Student: How does this antibody Fv sit on its target, a DUF4440 domain-containing protein from Flavobacteriaceae?

Target: MAVSISGYSQETASADVKSQIEKNSKQMQKHMEAGNLAEFGSYFAEDAMLKLSGFAPMSGREAITAAHKPMTEQGMKLVINTEEVMDFGDYAYEIGNYEMHNKEGMKVDHGHYSTLWKKADGEWKIYRDMVSSSAGMK

Starting design: VH: EVQLVESGGGLVQPGGSLRLSCAASGFDLDFEMIHWVRQAPGKGLEWVAYIMLRFRLTSYADSVKGRFTISADTSKNTAYLQMNSLRAEDTAVYYCARLGDDPPDIGGFGYWGQGTLVTVSS VL: DIQMTQSPSSLSASVGDRVTITCRASQSISNYLAWYQQKPGKAPKLLIYSASSLQSGVPSRFSGSGSGTDFTLTISSLQPEDFATYYCQQLYSTPYTFGQGTKVEIK

Co-folded model of the target and the binder:
Amino acid sequence: MAVSISGYSQETASADVKSQIEKNSKQMQKHMEAGNLAEFGSYFAEDAMLKLSGFAPMSGREAITAAHKPMTEQGMKLVINTEEVMDFGDYAYEIGNYEMHNKEGMKVDHGHYSTLWKKADGEWKIYRDMVSSSAGMK
Amino acid sequence: EVQLVESGGGLVQPGGSLRLSCAASGFDLDFEMIHWVRQAPGKGLEWVAYIMLRFRLTSYADSVKGRFTISADTSKNTAYLQMNSLRAEDTAVYYCARLGDDPPDIGGFGYWGQGTLVTVSS
Amino acid sequence: DIQMTQSPSSLSASVGDRVTITCRASQSISNYLAWYQQKPGKAPKLLIYSASSLQSGVPSRFSGSGSGTDFTLTISSLQPEDFATYYCQQLYSTPYTFGQGTKVEIK
């Protein structure tokens, strides 16, 4: 009988990593809908980069936060569904899908993303984020 | 090169309507915010509205809310300002404007059209 | 709404003078402040964004400073082409209000 090693593995110890990332995503969703711009932005590393479809890359937490200002002011609803998380120790790579809804409930954007998270001082922050919109395909 | 060209201004009586156009070139309207800013003769600048077409977001100054509607037609790369129930205090040069190119420029309007005059008079 | 108050409303100065224009917000706007120059019959031109960042193509004699509620535009050595009206604008929250303007006249 072959015995699988069921002790600590990177994947087993990292079960909490996916849960922590999903918790962060839930908090980001709440902050966007509630208009909490600074709190939403705090999930990005200070030296993060964000690339949205059709937009130039944004570098730094400050620029990324400011770019979300119209969305947070209007209480847009972000729905994030994590599909996969790969644990690389101090980094984690996430693939998922998203929807954006206006406050009236209309879906105005959707697509997929890949996000590299960086852990510093016990906290996961978005370090590199690439978002591929499926809306507006013409 | 990035250009914004306003049109559609003119003379209208109080209570009337006009539609202004902001024709964009050198960039894709789908991926930018367009703002309208007005300036009454001899007066300062007043922000009027924005549209962020990708997310269907609009916002309006209280002075125009309910009377003005901002929209866009991506096939013509053009934004519009529909102005209804016009009043004498709506008399102004109307500009469309866009943020600058760099992410640090998101805190300022780097591109402006040359404006179109709307006169509301009996 | 966030009120933006500029001072002075007008000033006269000589070529070569150091000119300072101030802008005060009715509440903190962090660094979400822009400065514009407008000449008669023309659209505004962006000079400074994010309170202190110089827009590309703008002469280095223009500078901005401040954060929170108090902001300053400085022209270190006034030139004849700087005759214009100057506006601040907050971009912290809608409505994105402007100051009332400062007219700079050259003696």
């Amino acid at each position: 009988m072959a015995v699988s090693i069921s002790g600590y593995s990177q994947e087993t110890a990292s079960a909490d990593v996916k849960s922590q990332i999903e918790k962060n995503s839930k908090q980001m969703q709440k902050h966007m809908e509630a208009g909490n711009l600074a709190e939403f932005g705090s999930y990005f590393a200070e030296d993060a980069m964000l690339k949205l479809s059709g937009f130039a890359p944004m570098s730094g937490r400050e620029a990324i936060t400011a770019a979300h200002k119209p969305m947070t002011e209007q209480g847009m609803k972000l729905v994030i569904n994590t599909e996969e998380v790969m644990d690389f120790g101090d980094y984690a790579y996430e693939i998922g899908n998203y929807e954006m809804h206006n406050k009236e409930g209309m879906k105005v954007d959707h697509g997929h993303y890949s996000t590299l998270w960086k852990k510093a001082d016990g906290e996961w922050k978005i370090y590199r984020d690439m978002v591929s919109s499926s809306a507006g395909m013409k | 090169e990035v250009q914004l060209v306003e049109s559609g201004g003119g003379l209208v009586q109080p209570g009337g309507s006009l539609r202004l156009s902001c024709a964009a070139s050198g960039f894709d309207l789908d991926f930018e915010m367009i703002h309208w800013v007005r300036q009454a003769p001899g007066k300062g600048l007043e922000w009027v509205a924005y549209i962020m077409l990708r997310f269907r977001l609009t916002s309006y100054a209280d002075s125009v809310k309910g009377r003005f509607t901002i929209s866009a037609d991506t096939s013509k790369n053009t934004a519009y300002l529909q102005m209804n129930s016009l009043r004498a205090e709506d008399t102004a040069v109307y500009y469309c404007a866009r943020l600058g190119d760099d992410p640090p420029d998101i805190g300022g309007f780097g591109y402006w059209g040359q404006g179109t005059l709307v006169t509301v008079s009996s | 709404d966030i009120q933006m108050t500029q001072s002075p409303s007008s000033l006269s100065a000589s070529v070569g003078d150091r000119v300072t224009i101030t802008c005060r917000a009715s509440q903190s706007i962090s660094n979400y402040l822009a400065w514009y120059q407008q000449k008669p019959g023309k659209a505004p031109k962006l000079l400074i964004y994010s309170a202190s960042s110089l827009q590309s193509g703008v002469p280095s004699r223009f500078s901005g400073s401040g954060s929170g509620t108090d902001f300053t535009l400085t022209i270190s050595s006034l030139q004849p082409e700087d005759f214009a009206t100057y506006y601040c604008q907050q971009l912290y929250s809608t409505p994105y209000t402007f100051g009332q303007g400062t007219k700079v006249e050259i003696k």

Tutor: All structures and binding effects here are computed rather than measured. H: and L: mark the binder's heavy and light chains, target residues have no prefix, and numbering is sequential along each chain.

CDR-H2 covers P70, M71 and Q74 on a target helix and reaches strand residues M76, V108 and D109. CDR-H1 meets the S53 to F55 loop, while CDR-H3 and the light chain lie along helical residues from E62 to E73. We compare each mutant with the best design so far, called the reference.

Student: H:Y50 hydrogen-bonds to Q74. Could H:Y50F cost the binder some grip?

Tutor: Yes, the predicted grip loosens greatly, and no reliable pose emerges. Phenylalanine lacks only the hydroxyl, so the bond to Q74 probably matters.

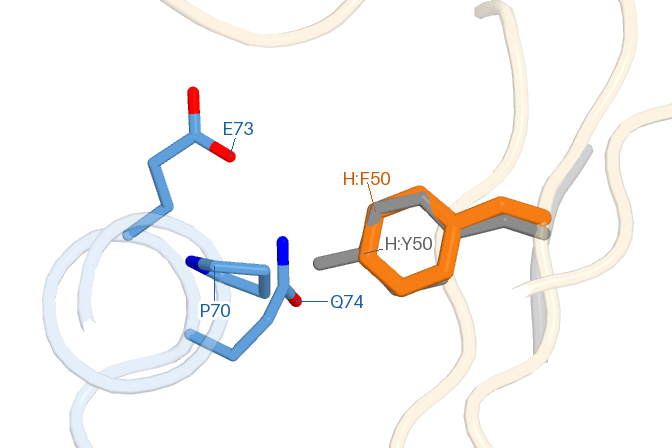
H:Y50F near P70, E73 and Q74, with the old side chain gray, the new one orange and target residues blue. The close-ups each come from a single predicted structure, whose polar contacts are dashed; the description keeps to bonds found in a majority of the models.

Student: L:Y92 makes a backbone hydrogen bond to K69. Would L:Y92F bind less well than the reference?

Tutor: No, it is predicted to bind about as well. The backbone bond persists, apparently needing no hydroxyl. The reference keeps tyrosine.

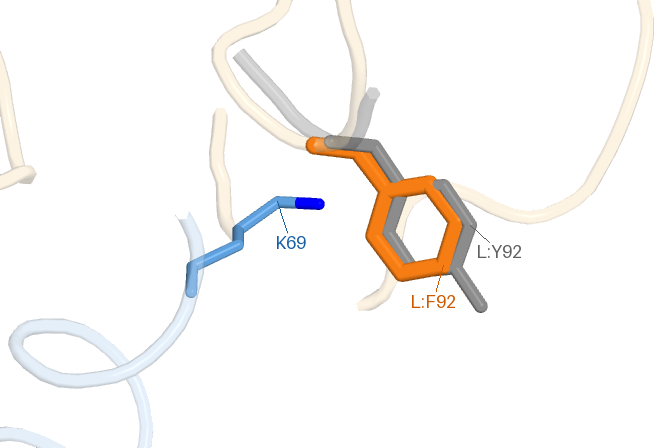
L:Y92F beside target K69.

Student: H:F31 rests on S53, G54 and F55, and H:F55 against M71, M76, V108 and D109. Does H:F31G/H:F55I bind more tightly or more loosely?

Tutor: More loosely, by prediction, and its placement is uncertain. Losing both rings probably reduces packing, but neither replacement can be blamed alone.

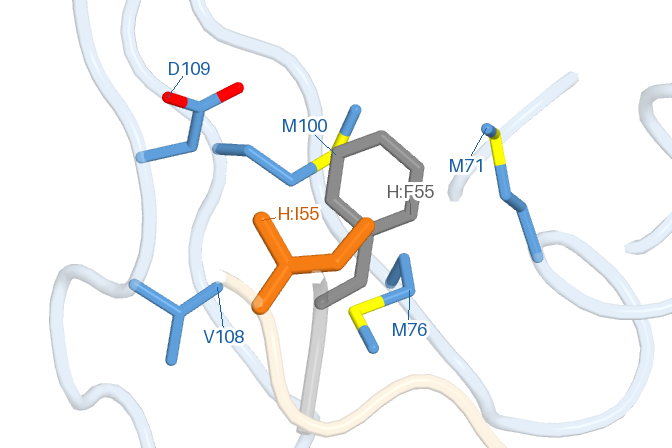
H:F55I among target M71, M76, V108 and D109.

Student: H:L57 touches P70, M71, Q74 and M76, sharing the methionines with H:F55. Could H:F55L/H:L57T weaken the hold?

Tutor: Yes, the modelled hold is far weaker, with no dependable pose. A smaller leucine and a polar threonine may together cover this largely hydrophobic patch poorly.

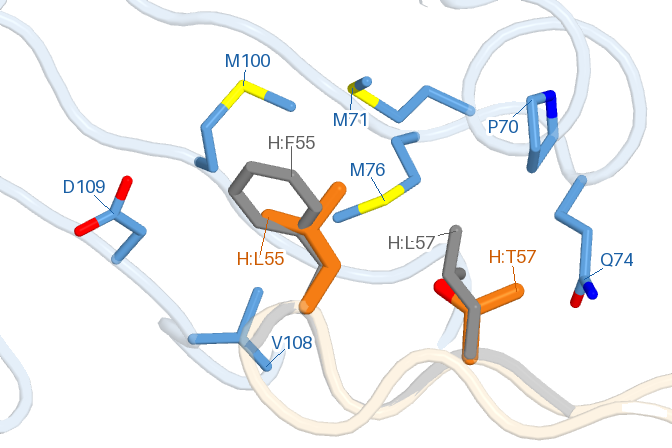
H:F55L/H:L57T laid onto the earlier design's pose, near P70, M71, M76 and V108.

Student: H:I106 touches A63 and A66, and L:T94 has a backbone hydrogen bond to E73. Would H:I106P/L:T94D bind less well?

Tutor: Yes, far less well in the prediction, which cannot place it reliably. Proline may distort CDR-H3, or aspartate may repel E73; the pair leaves this unresolved.

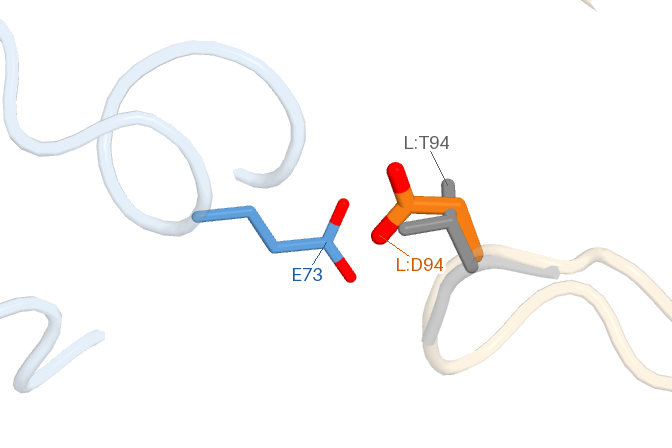
L:T94D laid onto the earlier design's pose, beside E73.

Student: H:L99 has no consistent target contact. Is binding tighter or looser with H:L99Y?

Tutor: Tighter, as computed, and this becomes the reference. Tyrosine makes no consistent contact either, but H:I106 now touches K69 and L:L91 gains a backbone hydrogen bond to it, while H:R54 loses its salt bridge with D109. The larger side chain may act indirectly, repositioning neighbouring loops.

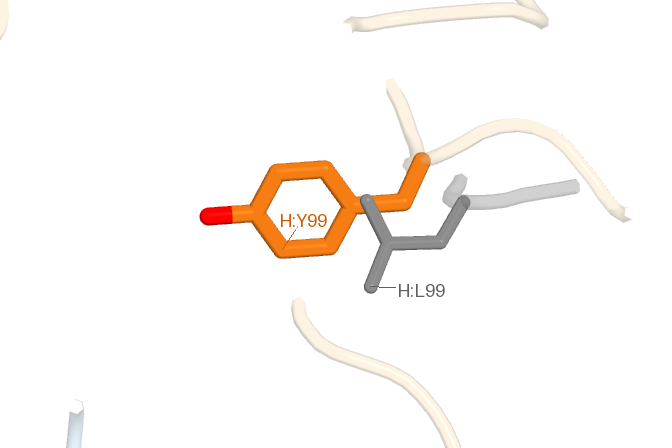
H:L99Y, with no target residue close enough to draw.

Student: In this reference, L:T94 only grazes E73. Could L:T94K cost some grip?

Tutor: Yes, the predicted grip loosens. Lysine makes a backbone hydrogen bond to E73 but no salt bridge, despite their opposite charges. Compact, neutral threonine may fit better.

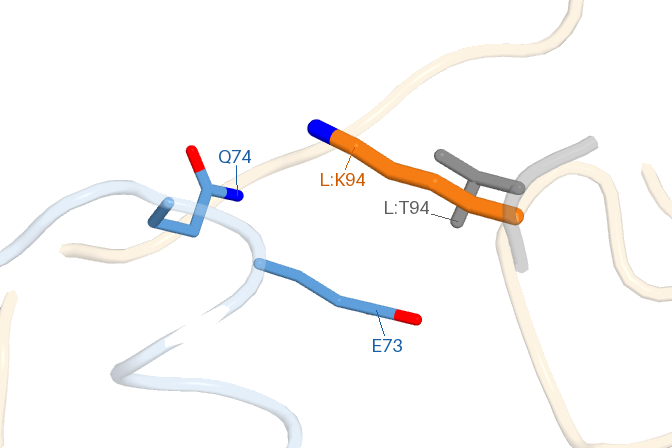
L:T94K near target E73 and Q74.

Student: H:M52 lies against P70 and M71, and H:D105 just brushes A66. Would H:M52W/H:D105G bind less well?

Tutor: No, it is expected to bind better, and both replacements carry forward. Tryptophan keeps methionine's partners and adds target F55; glycine makes no lasting contact. H:F55 also reaches target F55, L:T94 hydrogen-bonds to E73, L:Y96 switches its hydrogen bond from E73 to K69, and H:I106 leaves K69. The broad ring may fill space between helix and loop, and glycine may relax CDR-H3, but their contributions cannot be separated.

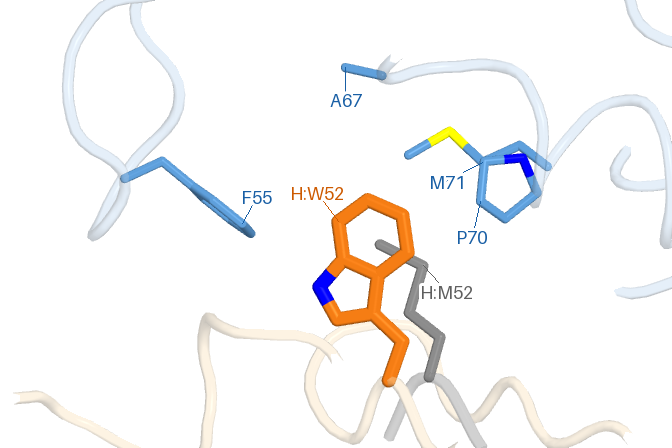
H:M52W among target F55, A67, P70 and M71.

Student: H:M33 rests on P70. Does H:M33E bind more tightly or more loosely?

Tutor: More tightly, by prediction, so it joins the reference. Glutamate hardly reaches P70, and the contacts do not explain the gain.

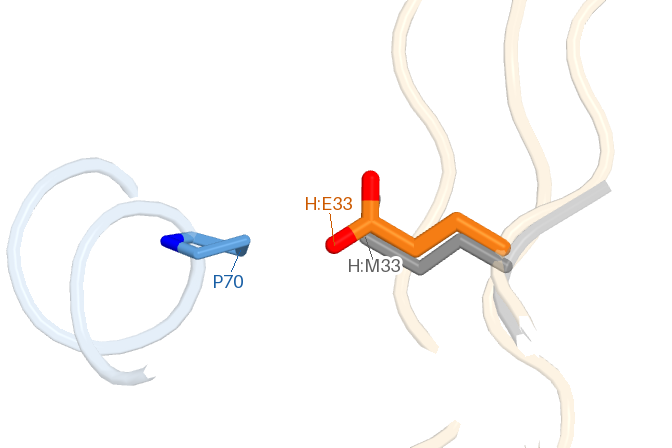
H:M33E beside target P70.

Student: H:F55 now sits against target F55 and M71. Could H:F55R weaken the hold?

Tutor: Yes, the computed hold weakens sharply, leaving no trustworthy pose. Burying a charge among these nonpolar side chains is probably costly, even with D109 nearby.

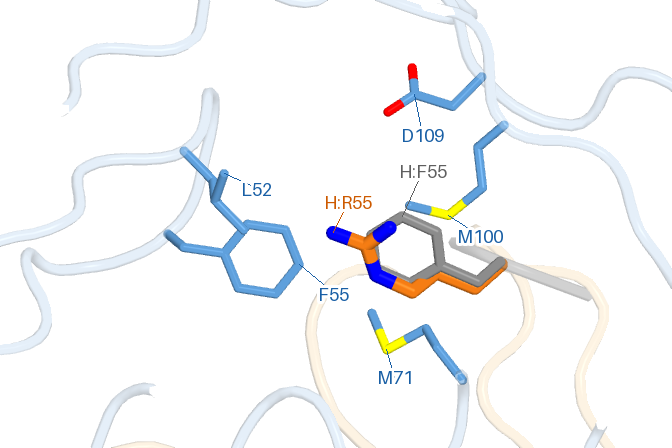
H:F55R laid onto the earlier design's pose, near target L52, F55, M71 and D109.

Student: Here H:R54 touches target F55, again forms a salt bridge with D109, and hydrogen-bonds to S133 and the backbone of A135. Would H:R54L bind less well?

Tutor: Yes, less well, as modelled. Leucine touches F55 and M137 but makes none of those polar links, and H:F55 loses contact with target F55. Hydrophobic contact apparently cannot replace arginine's network.

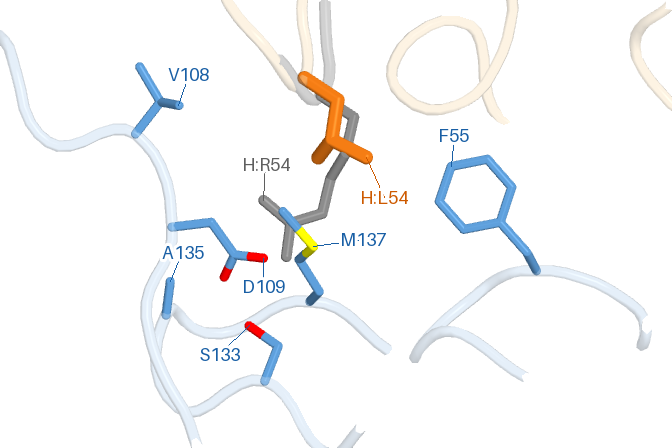
H:R54L near target F55, D109, S133, A135 and M137.

Student: L:S50 skims E62, as L:S93 does E73. Is binding tighter or looser with L:S50R/L:S93T?

Tutor: Far looser, the prediction says. Arginine lies against E62 and forms a salt bridge with it, and threonine hydrogen-bonds to E73, but H:R54 loses target F55 and H:I106 loses A67. Together, the local gains may come at the expense of the heavy chain's fit.

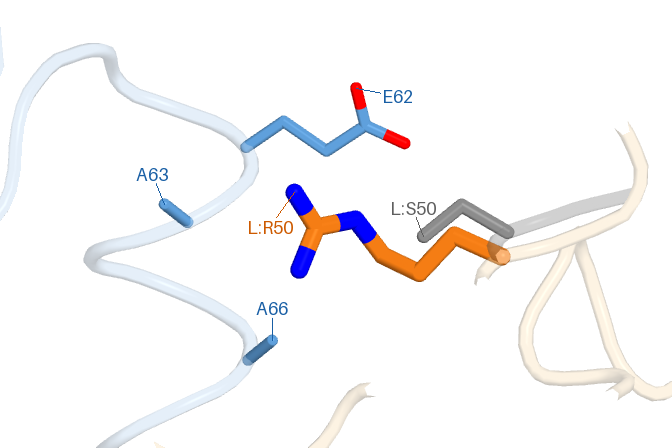
L:S50R near target E62, A63 and A66.

Student: L:Y92 now has only glancing contact with K69. Could L:Y92K cost some grip?

Tutor: No, the predicted grip stays about the same, and the reference is unchanged. Lysine also just brushes K69. With phenylalanine tolerated too, this side chain seems to contribute little.

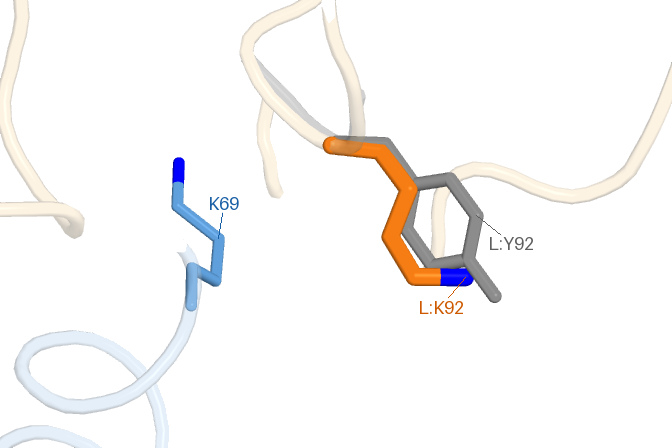
L:Y92K beside target K69.

Student: H:F31 lies on target G54 and F55. Would H:F31W bind less well?

Tutor: Yes, weaker binding is expected. Tryptophan keeps those contacts and adds S53, but H:R54 comes away from target F55. The bulkier ring may disturb its neighbour.

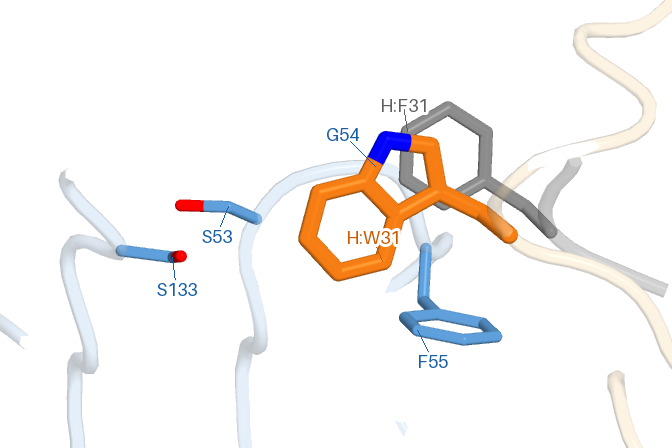
H:F31W near target S53, G54, F55 and S133.

Student: L:P95 makes no regular target contact. Does L:P95L bind more tightly or more loosely?

Tutor: Far more loosely, by prediction. Leucine makes no regular contact either. H:F55 gains D109 and L:T94 gains P70, but L:Y32 loses L37 and K69, and H:R54 loses target F55. Proline's rigidity probably holds CDR-L3 in a shape that supports the wider interface.

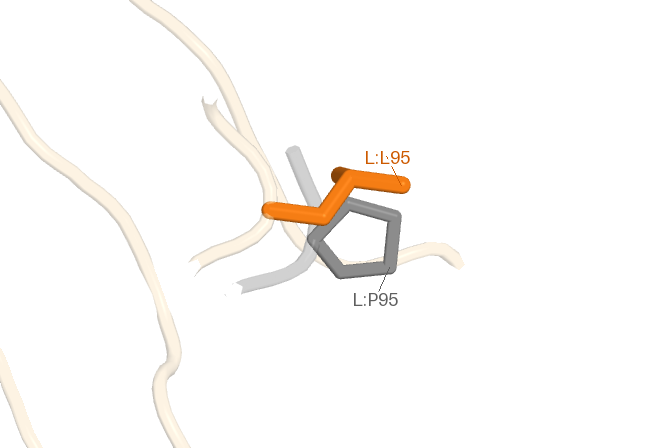
L:P95L, with no target residue close enough to draw.

Student: L:L91 has a backbone hydrogen bond to K69. Could L:L91H weaken the hold?

Tutor: Yes, the modelled hold weakens. The bond survives, but H:I106 loses A66 and A67, and L:Y32 loses L37. Meanwhile H:D102, H:P103 and H:P104 gain contacts with target A56, M58 and F55, respectively. Histidine may nudge CDR-H3 away from the helix.

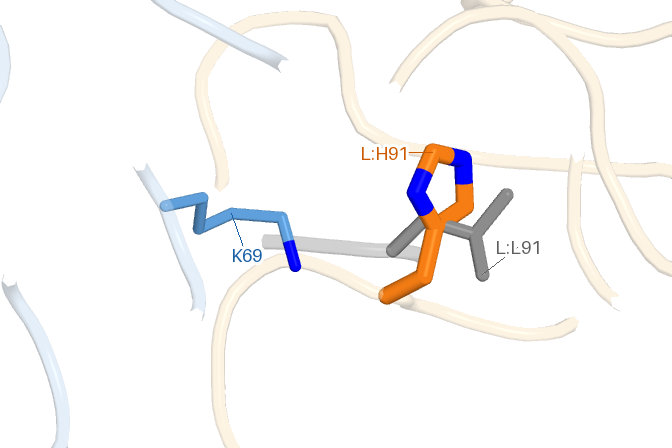
L:L91H beside target K69.

Student: Which design ranks best overall?

Tutor: The one carrying H:M33E/H:M52W/H:L99Y/H:D105G. Its interface is confidently modelled, and it is predicted to bind far better than the starting design.

Its sequence: VH: EVQLVESGGGLVQPGGSLRLSCAASGFDLDFEEIHWVRQAPGKGLEWVAYIWLRFRLTSYADSVKGRFTISADTSKNTAYLQMNSLRAEDTAVYYCARYGDDPPGIGGFGYWGQGTLVTVSS VL: DIQMTQSPSSLSASVGDRVTITCRASQSISNYLAWYQQKPGKAPKLLIYSASSLQSGVPSRFSGSGSGTDFTLTISSLQPEDFATYYCQQLYSTPYTFGQGTKVEIK

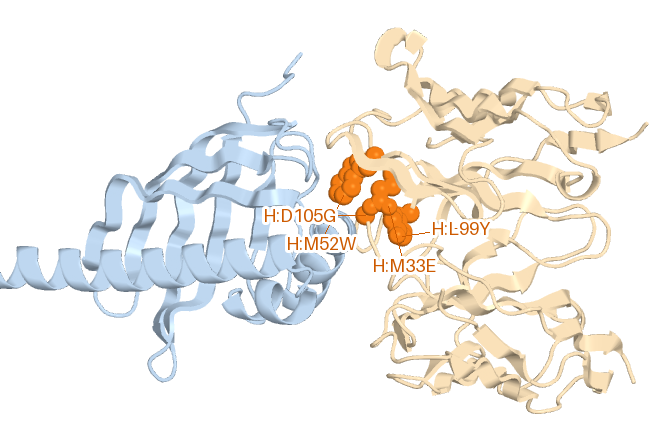
The whole final complex, with the target pale blue, the binder pale orange and side chains that differ from the start as orange spheres.

Student: What does this target want from a binder?

Tutor: The predictions favor aromatic and hydrophobic cover over target F55, P70, M71 and M76, supplied by H:W52, H:F55 and H:L57, with phenylalanine rather than tryptophan at H:31. Around that patch they favor specific polar partners: the H:Y50 hydroxyl for Q74, H:R54 for D109, S133 and A135, and the small L:T94 for E73. H:I106 suits the helix's alanines, alongside L:Y32.

They also favor residues with little direct side-chain contact: H:Y99, H:E33, L:L91 and L:P95, plus H:G105, judged only alongside H:W52. L:92 tolerates both replacements tried.

They argue against putting a charge at H:55 or L:94, shrinking the hydrophobic side chains of CDR-H2, and accepting a new local contact that costs established packing elsewhere.